# Design review: an antibody Fv against PduA

The target is the bacterial propanediol utilization protein PduA: MAKVSEALGMIETKGFISLVEACDAMMKAANVQFMGWDKVGSGLCSAFVTGDVAAVKAATDAGAAAAGRVGEVVSVQVIPRPHEDIAKILKTPPAKK

The starting Fv, numbered sequentially along each chain, is: VH: EVQLVQSGAEVKKPGESLNISCKASGYTFTKYVMAWVRQLPGKGLEWMGIILPANSNARYSPSFQGQVTISADKSISTAYLQWRSLKASDSAVYYCARADDSDFRYDLWGRGTLVTVSS VL: QSVLTQPPSVSGAPGQRVTISCAGSSSNLDDGALVYWYQQLPGTAPKLLIYGNDKRASGVPDRFSGSKSGTSASLAITGLQAEDEADYYCQSLVISVNFYQVFGTGTKVTVL

Structure prediction before any mutation:
Amino acid sequence: MAKVSEALGMIETKGFISLVEACDAMMKAANVQFMGWDKVGSGLCSAFVTGDVAAVKAATDAGAAAAGRVGEVVSVQVIPRPHEDIAKILKTPPAKK
Amino acid sequence: EVQLVQSGAEVKKPGESLNISCKASGYTFTKYVMAWVRQLPGKGLEWMGIILPANSNARYSPSFQGQVTISADKSISTAYLQWRSLKASDSAVYYCARADDSDFRYDLWGRGTLVTVSS
Amino acid sequence: QSVLTQPPSVSGAPGQRVTISCAGSSSNLDDGALVYWYQQLPGTAPKLLIYGNDKRASGVPDRFSGSKSGTSASLAITGLQAEDEADYYCQSLVISVNFYQVFGTGTKVTVL
């Protein structure tokens, strides 16, 4: 019985302005679920989405492009098969519809 | 010195247009977010919306979408709040406030602009 | 519409502890939202007290503290002083499909 794996996408920006633009673009570009965001420190912010690997990659590409137009994107990560405990580490429950 | 200077009090009639201003000085205008906040007489604070002066992208509270226009002129470090047609219910104090982009905190406020709309 | 609900007033004697609740919903004060607190003295602009749920702004005494749990947040003022008599507002920041912020209804703190 195969479990549908959800990929995890993450964008890290300098400051909230770039993160807001990233989140808007990620959610509009693909069928992904907003998982949450976290402030990492020193003005760094991260946002997380889940969904199919292809959807997550499309979302993070669009999000990074949008964020890069207004500020600095520090990193973009796609984890195709995240460990089940990743949601617990983020301290933010997945966003609901 | 770091400050926000708002335009002076306004007395208007219903149906008139209005543009009030908030001039920033002492910091790099385009590196911060500027918000507008309404306070009706004897009431609490209401977040109206924000603008990112660097690209003029504005976002509004659902309650104010279509009611006002928020804009900025980065060449003179000034944000604006505009009405095309004032209503008596627009009588309030309007604050501008700067948000720090790293924690999105409103740590600098203007002194407010009193707008009175009456016949 | 969605608002953050605060008690209209709370009171305490000098030296006492008072708390101000800020009740929201999953749409305006979810686990991912950031909560802020502002003090407004009569006739003045608001002043930031707490940001990011529990961090004090520069120059704010440590007798002010913030916390957040579920869809609620709280401001505590210990060692209540006469100068603390003011209106207090919570505010939430929600980063989602539509960025926006919501203020609470406000609480008048009276020092007896």
């Amino acid at each position: 019985m195969a479990k549908v794996s959800e990929a995890l996408g993450m964008i890290e920006t300098k400051g909230f302005i770039s993160l807001v633009e990233a989140c808007d673009a990620m959610m509009k570009a693909a069928n992904v679920q907003f998982m949450g965001w976290d402030k990492v420190g020193s003005g760094l912010c991260s946002a997380f989405v889940t969904g199919d690997v292809a959807a997550v990659k499309a979302a993070t590409d669009a999000g990074a492009a949008a964020a890069g137009r207004v500020g600095e994107v520090v990193s973009v990560q796609v984890i195709p098969r995240p460990h089940e405990d990743i949601a617990k580490i983020l301290k933010t429950p997945p966003a609901k519809k | 010195e770091v400050q926000l200077v708002q335009s002076g009090a306004e007395v208007k009639k219903p149906g008139e247009s209005l543009n009030i201003s908030c001039k920033a000085s002492g910091y790099t205008f385009t590196k911060y977010v500027m918000a507008w906040v309404r306070q009706l007489p004897g009431k609490g604070l209401e977040w109206m919306g924000i603008i990112l002066p660097a690209n003029s992208n504005a976002r509004y509270s659902p309650s104010f979408q279509g009611q006002v226009t928020i804009s900025a002129d980065k060449s003179i470090s000034t944000a604006y709040l505009q009405w095309r047609s004032l209503k008596a219910s627009d009588s309030a104090v309007y604050y501008c406030a700067r948000a720090d982009d790293s924690d999105f905190r409103y740590d600098l406020w203007g002194r407010g602009t009193l707008v009175t709309v009456s016949s | 519409q969605s608002v953050l609900t605060q008690p209209p007033s709370v009171s305490g004697a000098p030296g006492q502890r008072v708390t101000i609740s800020c009740a929201g919903s999953s749409s305006n004060l979810d686990d991912g939202a950031l909560v802020y607190w502002y003090q407004q003295l009569p006739g003045t602009a608001p002043k930031l007290l707490i940001y990011g749920n529990d961090k004090r702004a520069s120059g704010v005494p440590d007798r002010f503290s913030g916390s957040k749990s579920g869809t609620s947040a709280s401001l505590a003022i210990t060692g209540l002083q006469a100068e603390d008599e003011a209106d207090y507002y919570c505010q939430s920041l929600v980063i989602s499909v539509n960025f926006y912020q919501v203020f609470g209804t406000g609480t008048k703190v009276t020092v007896l």

Every structure and every effect on binding described here is computed, not measured.

## The heavy-chain loops at target Phe16 and Ile17

The model predicts that VH D101S weakens the interface with the target. In the starting design, Asp101 of CDR-H3 rests against target Gly15 and Ile17, forms a main-chain hydrogen bond with Phe16, and uses its side chain to bond to the backbone of Phe16 and Ile17. These residues begin a helix, where exposed backbone amides typically suit a carboxylate. Serine is shorter and neutral, so it probably cannot cap the helix in the same way. The mutant has no reliable placement on the target, and the starting design remains the incumbent.

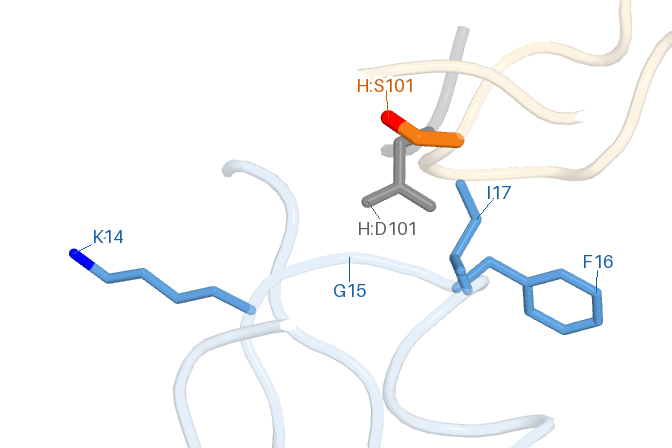
VH D101S beside target Gly15, Phe16 and Ile17, with the old side chain in gray, the new one in orange and the target's residues in blue. These views use one predicted model apiece and draw its polar contacts as dashes; the discussion ignores those that don't recur across predictions.

Mutant VH L52R is predicted to lower affinity. Leu52, in CDR-H2, lies against target Ile17, pairing two aliphatic side chains. Arginine brings extra length and a charge to that spot, which may be hard to accommodate even with target Glu21 nearby. The modelled complex is too uncertain to show what the arginine does, and the edit is dropped.

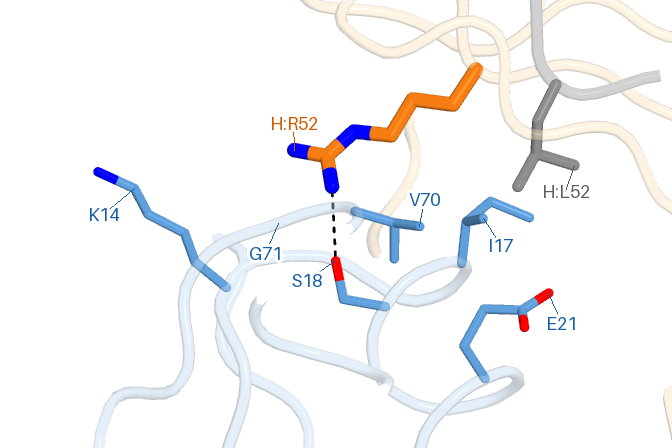
VH L52R with target Ile17, Ser18, Glu21 and Val70 among the surrounding residues.

Judged against the incumbent, the VH D101L mutant has a looser predicted hold on the target. Leucine is close to aspartate in shape, but its side chain cannot accept hydrogen bonds from the backbone of target Phe16 and Ile17. No dependable pose emerges. Together with the serine result, this suggests that the site needs a precisely placed acceptor, for which neither a small hydroxyl nor hydrophobic bulk substitutes. VH Asp101 stays.

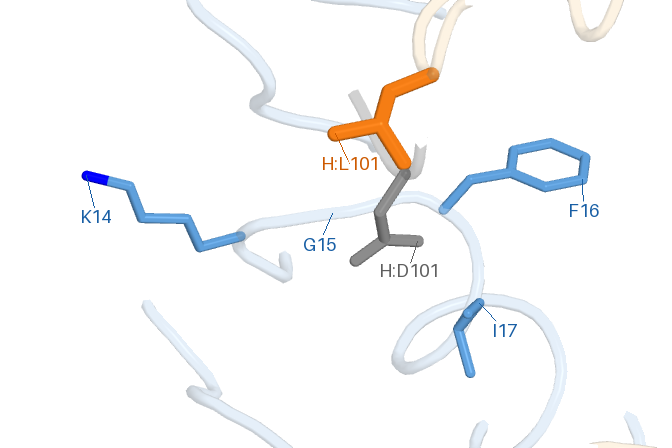
VH D101L next to target Lys14, Gly15, Phe16 and Ile17.

## The light-chain loops around target Trp37

In the model, VL D31Q leaves the interface about as strong as before. Asp31 of CDR-L1 only grazes target Pro93, and the glutamine makes a similarly faint contact with Thr92. Both target residues belong to the C-terminal tail, at the edge of the site, where removing the charge seems to matter little. The edit is not carried forward.

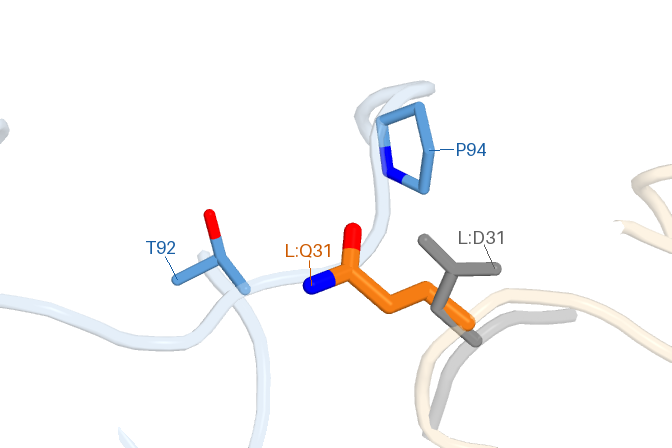
VL D31Q near target Thr92 and Pro94, with the old binder laid onto the new pose.

Mutant VL V94N is predicted to enhance affinity. Val94 of CDR-L3 has no lasting contact with the target, while the asparagine brushes target Trp37. The Fv also shifts its pose, and new contacts appear in CDR-H2: VH Leu52 meets target Glu21, VH Asn55 hydrogen-bonds to the same glutamate, and VH Ala54 reaches target Val70. The local contact looks too slight to explain the gain, which may come from this reseating. The mutant becomes the incumbent.

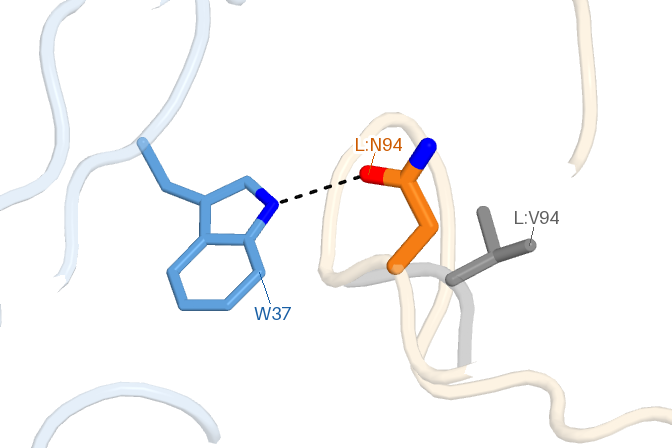
VL V94N beside target Trp37.

Compared with the new incumbent, VL L34K loosens the computed hold on the target. Leu34 of CDR-L1 sits against the aromatic rings of target Phe16 and Trp37. Lysine would put a positive charge on that hydrophobic patch, close to target Lys39, so both the cost of burying it and repulsion are plausible causes. The mutant cannot be placed with confidence, and the leucine is kept.

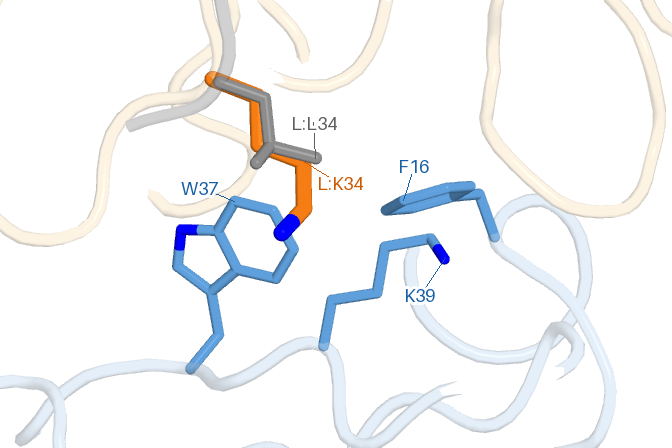
VL L34K laid onto the earlier design's pose, with target Phe16, Trp37 and Lys39.

## CDR-H2 at the helix and CDR-L1 at the strand

The prediction for VH L52H is a weaker interface. In the incumbent's pose, Leu52 leans on target Glu21. Histidine could in principle bond to a glutamate, yet no trustworthy complex results. Since arginine also fares worse here, the position appears to prefer a compact aliphatic side chain to a polar partner for the acid. The incumbent stands.

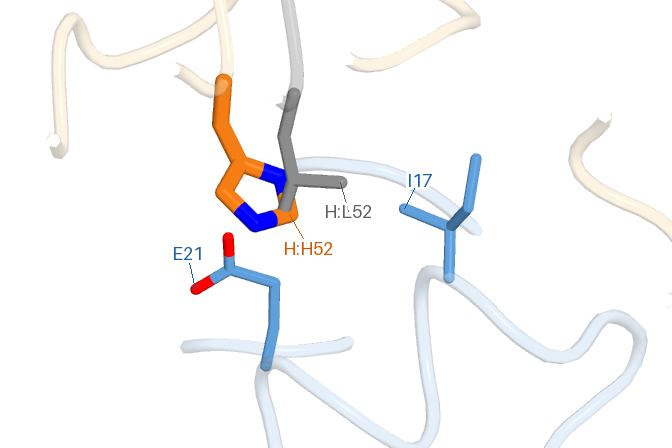
VH L52H with target Ile17 and Glu21.

Mutant VL G32S is computed to be affinity-enhancing. In the incumbent, Gly32 of CDR-L1 hardly reaches target Trp37. Serine both presses against that residue and hydrogen-bonds to its backbone. Trp37 lies in a strand, and a small hydroxyl is well suited to engaging an exposed strand backbone without crowding it, which probably accounts for the gain. Elsewhere, VL Leu34 picks up contact with target Lys39, while VH Ala54 slips away from target Val70. G32S joins V94N in the incumbent.

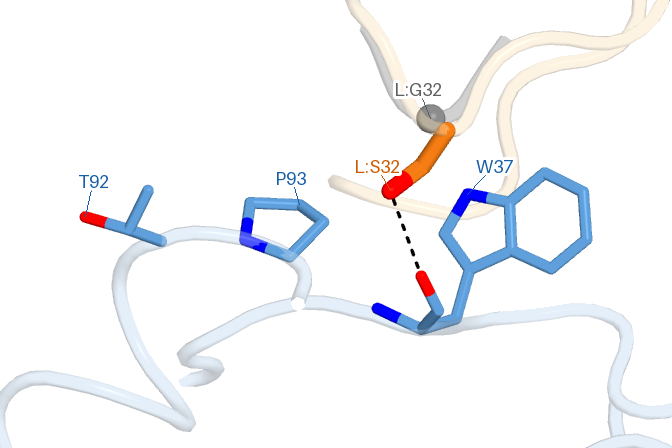
VL G32S with target Trp37, Thr92 and Pro93.

## The start of the helix and the target's tail

The model predicts that VH Y32R and VH D101E, made together, greatly weaken the interface. Tyr32 of CDR-H1 only skims target Ile17, whereas Asp101 still holds the backbone of target Phe16 and Ile17. The double mutant has no credible pose. Glutamate keeps the charge, but its extra methylene may push the carboxylate out of position, which would agree with the earlier edits at VH 101. The arginine could also be harmful, and neither edit is tested alone. Both are discarded.

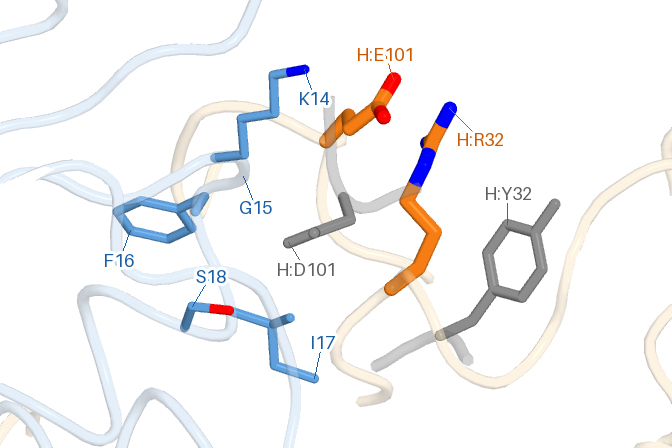
VH Y32R and VH D101E beside the target stretch from Lys14 to Ser18.

Against the incumbent, the predicted hold of the VL D30N mutant is neither firmer nor looser. Asp30 of CDR-L1 makes no consistent contact. The asparagine lightly touches target Thr92, and VL Ser32 gains a hydrogen bond to that threonine. An exposed bond to the tail may be worth little more than the bonds to water that it replaces. The incumbent is unchanged.

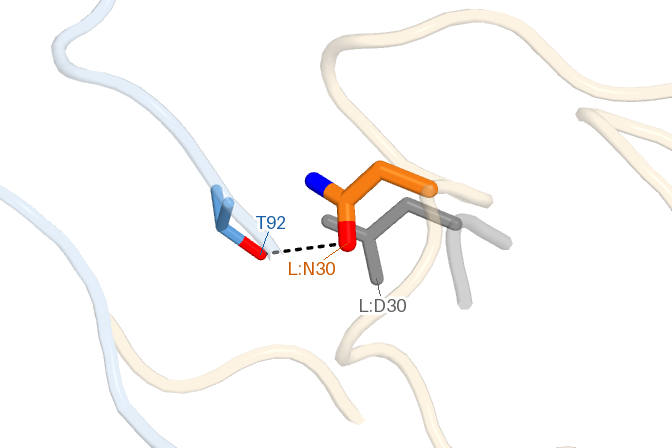
VL D30N near target Thr92.

## CDR-L3 and the heavy chain along the helix face

According to the model, VL F99Y weakens the interface. Phe99 of CDR-L3 rests on target Val20, a hydrophobic point on the helix, and the tyrosine keeps no stable contact with the target. The heavy chain adjusts: VH Ile50 and Phe104 meet target Ile17, and VH Asn57 meets target Val70, but VH Asp103 loses its salt bridge to target Lys39. The added hydroxyl seems to dislodge the ring at a cost that the new packing does not repay. Phenylalanine is retained.

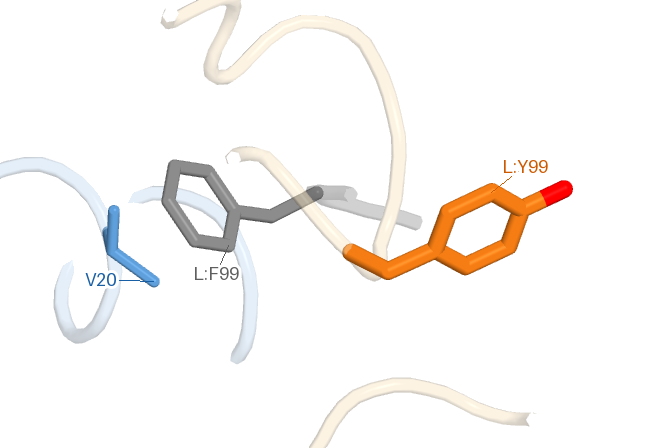
VL F99Y beside target Val20.

Mutant VL I95V is predicted to raise affinity. Ile95 of CDR-L3 contacts target Phe16 and Trp37. Valine, one carbon smaller, keeps Trp37 and trades Phe16 for target Leu19 and Phe34, bridging the helix and the strand. Target Phe16 gains contact with VL Phe99 and loses it with VL Leu34. The shorter branched side chain may settle more easily into this hydrophobic groove, a case of fit counting for more than size. The edit is carried forward.

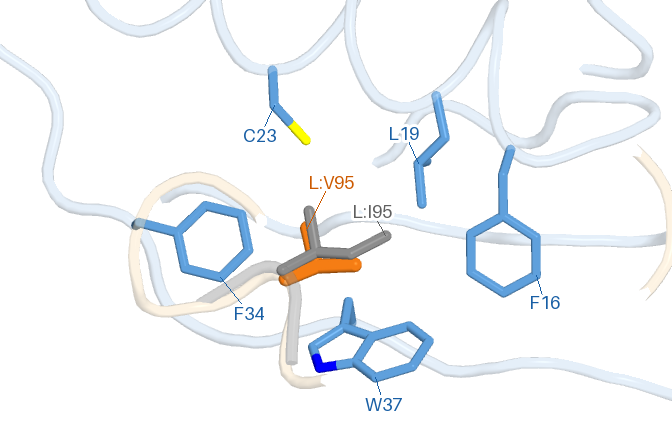
VL I95V among target Phe16, Leu19, Cys23, Phe34 and Trp37.

Relative to the incumbent, the mutant carrying VH N55S and VL V97P has a firmer modelled hold. In CDR-H2, Ser55 keeps the hydrogen bond that asparagine makes to target Glu21 but gives up the contact with target Val70. In CDR-L3, Val97 has no persistent contact in the incumbent, whereas proline lies against target Met27 and Phe34. Its ring suits those nonpolar neighbors and may also stiffen the loop.

Other contacts move as well. VL Leu93 reaches target Trp37, VH Arg59 loses its salt bridge to target Glu21, and VL Val95 and Phe99 leave target Leu19 and Phe16, respectively. The proline's packing is an appealing explanation, but no mutant separates the two edits. Both enter the incumbent.

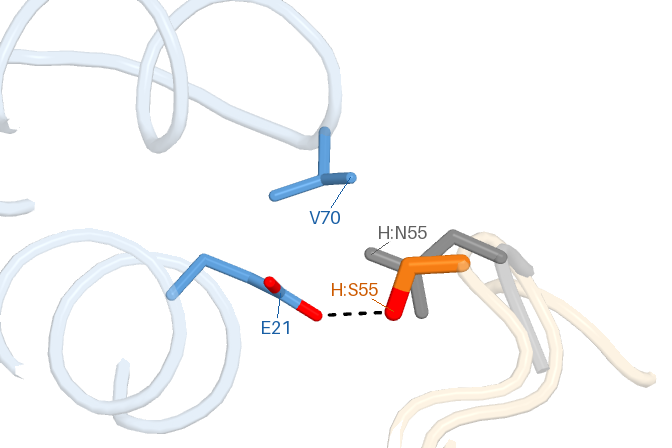
VH N55S with target Glu21 and Val70.

The model finds that VH V33A weakens the interface. Val33 of CDR-H1 contacts target Ile17, and alanine still does, although with less surface to offer. VH Ala54 gains target Val70, and VL Val95 gains target Phe16 and Leu19, while VL Leu34 loses target Lys39 and VL Leu93 loses target Trp37. Thinner cover over Ile17, the light-chain losses or both could be responsible. The valine stays.

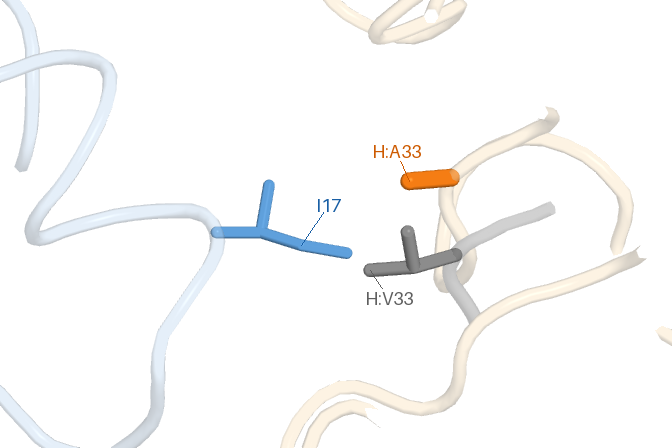
VH V33A beside target Ile17.

## Around target Val20 and Val70, and the CDR-L1 rim

The mutant combining VH A54I and VL F99L is predicted to lower affinity. In CDR-H2, isoleucine turns the glancing contact of Ala54 with target Val70 into real packing. In CDR-L3, leucine contacts target Val20 just as phenylalanine does. The visible losses are at target Trp37, where the hydrogen bonds from VL Ser32 and VL Asn94 both disappear. This mutant alone cannot show which edit is responsible, and neither is kept.

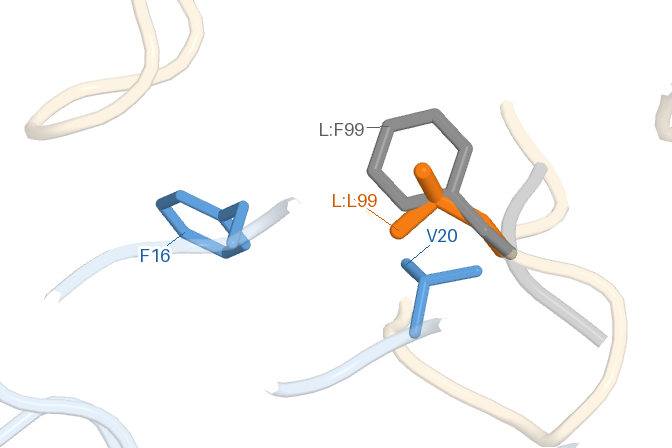
VL F99L with target Phe16 and Val20.

With VH A54I alone, the computed hold is about the same as the incumbent's. Isoleucine again packs against target Val70, which alanine scarcely reaches, and other contacts are unchanged. Extra hydrophobic contact here thus appears to bring little. The result also points to VL F99L as the likely cause of the double mutant's decline, perhaps because the aromatic ring helps seat the light chain against target Trp37. The incumbent keeps VH Ala54.

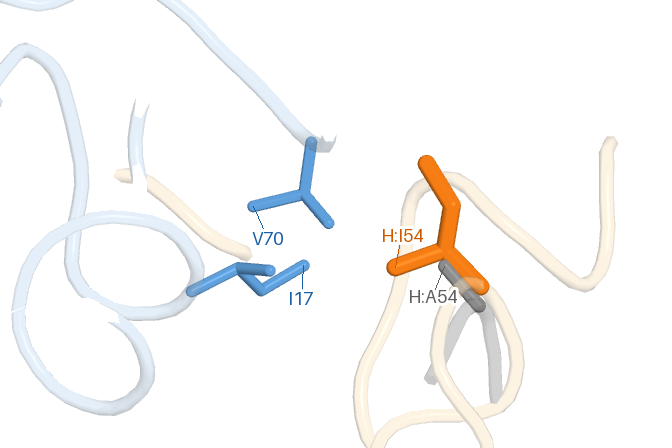
VH A54I with target Ile17 and Val70.

Made on the present incumbent, VL F99Y is predicted to weaken the interface sharply. This time the tyrosine keeps the contact with target Val20, adds Cys23 and Asp24, and hydrogen-bonds to the backbone of both. VH Asp103 also gains packing against target Lys39, and VL Val95 against target Cys23. At target Trp37, however, the backbone bond from VL Ser32 and the contact from VL Leu93 are lost.

Helix backbone groups are usually already paired, so the new bonds may add little, while making room for the hydroxyl may pull the light chain out of place. Tyrosine fares worse in both backgrounds despite quite different contacts, and VL Phe99 remains.

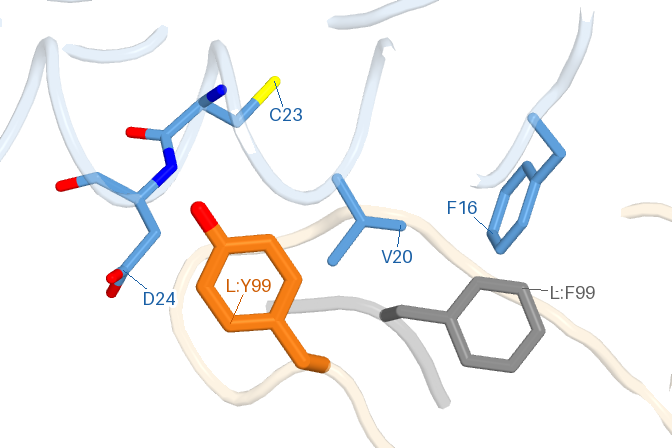
VL F99Y among target Phe16, Val20, Cys23 and Asp24.

Mutant VL D30N, also remade on the present incumbent, is predicted to preserve affinity. Neither aspartate nor asparagine holds a contact with the target here. As in the earlier background, the position seems to lie outside the working interface, and the edit is not adopted.

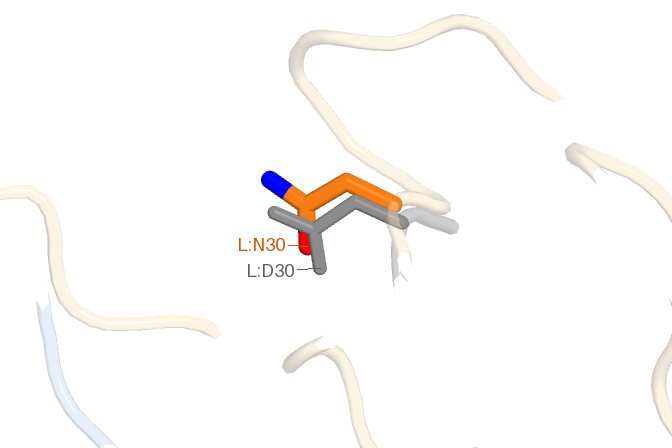
VL D30N, with no target residue close enough to be drawn.

## The interface as a whole

The best design overall carries VH N55S together with VL G32S, V94N, I95V and V97P: VH: EVQLVQSGAEVKKPGESLNISCKASGYTFTKYVMAWVRQLPGKGLEWMGIILPASSNARYSPSFQGQVTISADKSISTAYLQWRSLKASDSAVYYCARADDSDFRYDLWGRGTLVTVSS VL: QSVLTQPPSVSGAPGQRVTISCAGSSSNLDDSALVYWYQQLPGTAPKLLIYGNDKRASGVPDRFSGSKSGTSASLAITGLQAEDEADYYCQSLNVSPNFYQVFGTGTKVTVL

Its predicted binding is far better than that of the starting design, and its interface is modelled with confidence.

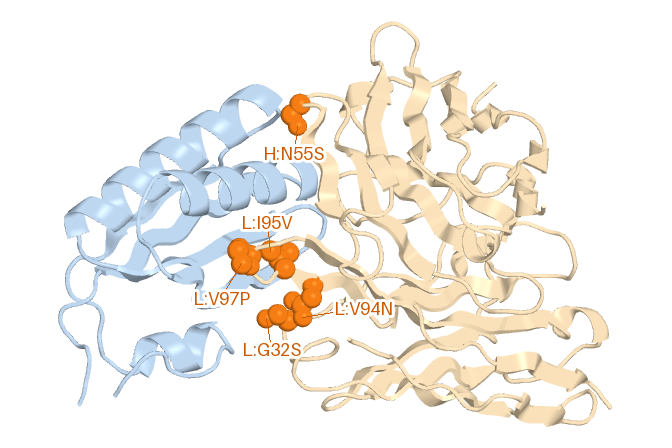
The whole final complex, with the target in pale blue, the binder in pale orange and the side chains that differ from the start as orange spheres.

At the start of the target's helix, the predictions favor aspartate at VH 101, bonded to the backbone of target Phe16 and Ile17. The rest of CDR-H3 supports it, although these positions are untested: VH Ser102 makes a main-chain bond with target Gly43, VH Asp103 engages target Lys39 and Ser42, and VH Phe104 covers target Phe16.

Along the helix, they favor closely fitted nonpolar side chains: VH Val33 on target Ile17, VH Leu52 on target Val20 and Glu21, and VL Phe99 on target Val20. Polar partners flank these, with VH Ser55 and Asn57 bonding to target Glu21 and VH Arg59 forming a salt bridge to target Asp24.

On the strand, the favored designs surround target Trp37 with small hydrogen-bonding residues, VL Ser32 and Asn94, and aliphatic ones, VL Leu34, Leu93 and Val95. VL Pro97, tested only alongside VH Ser55, extends the hydrophobic contact to target Met27 and Phe34.

The predictions argue against replacing VH Asp101, putting charged or polar side chains at VH 52 or VL 34, shrinking VH Val33, and exchanging VL Phe99 for tyrosine or, probably, leucine. Edits facing the target's tail and added bulk at VH 54 make little computed difference, and new contacts elsewhere do not appear to make up for a loosened grip on target Trp37.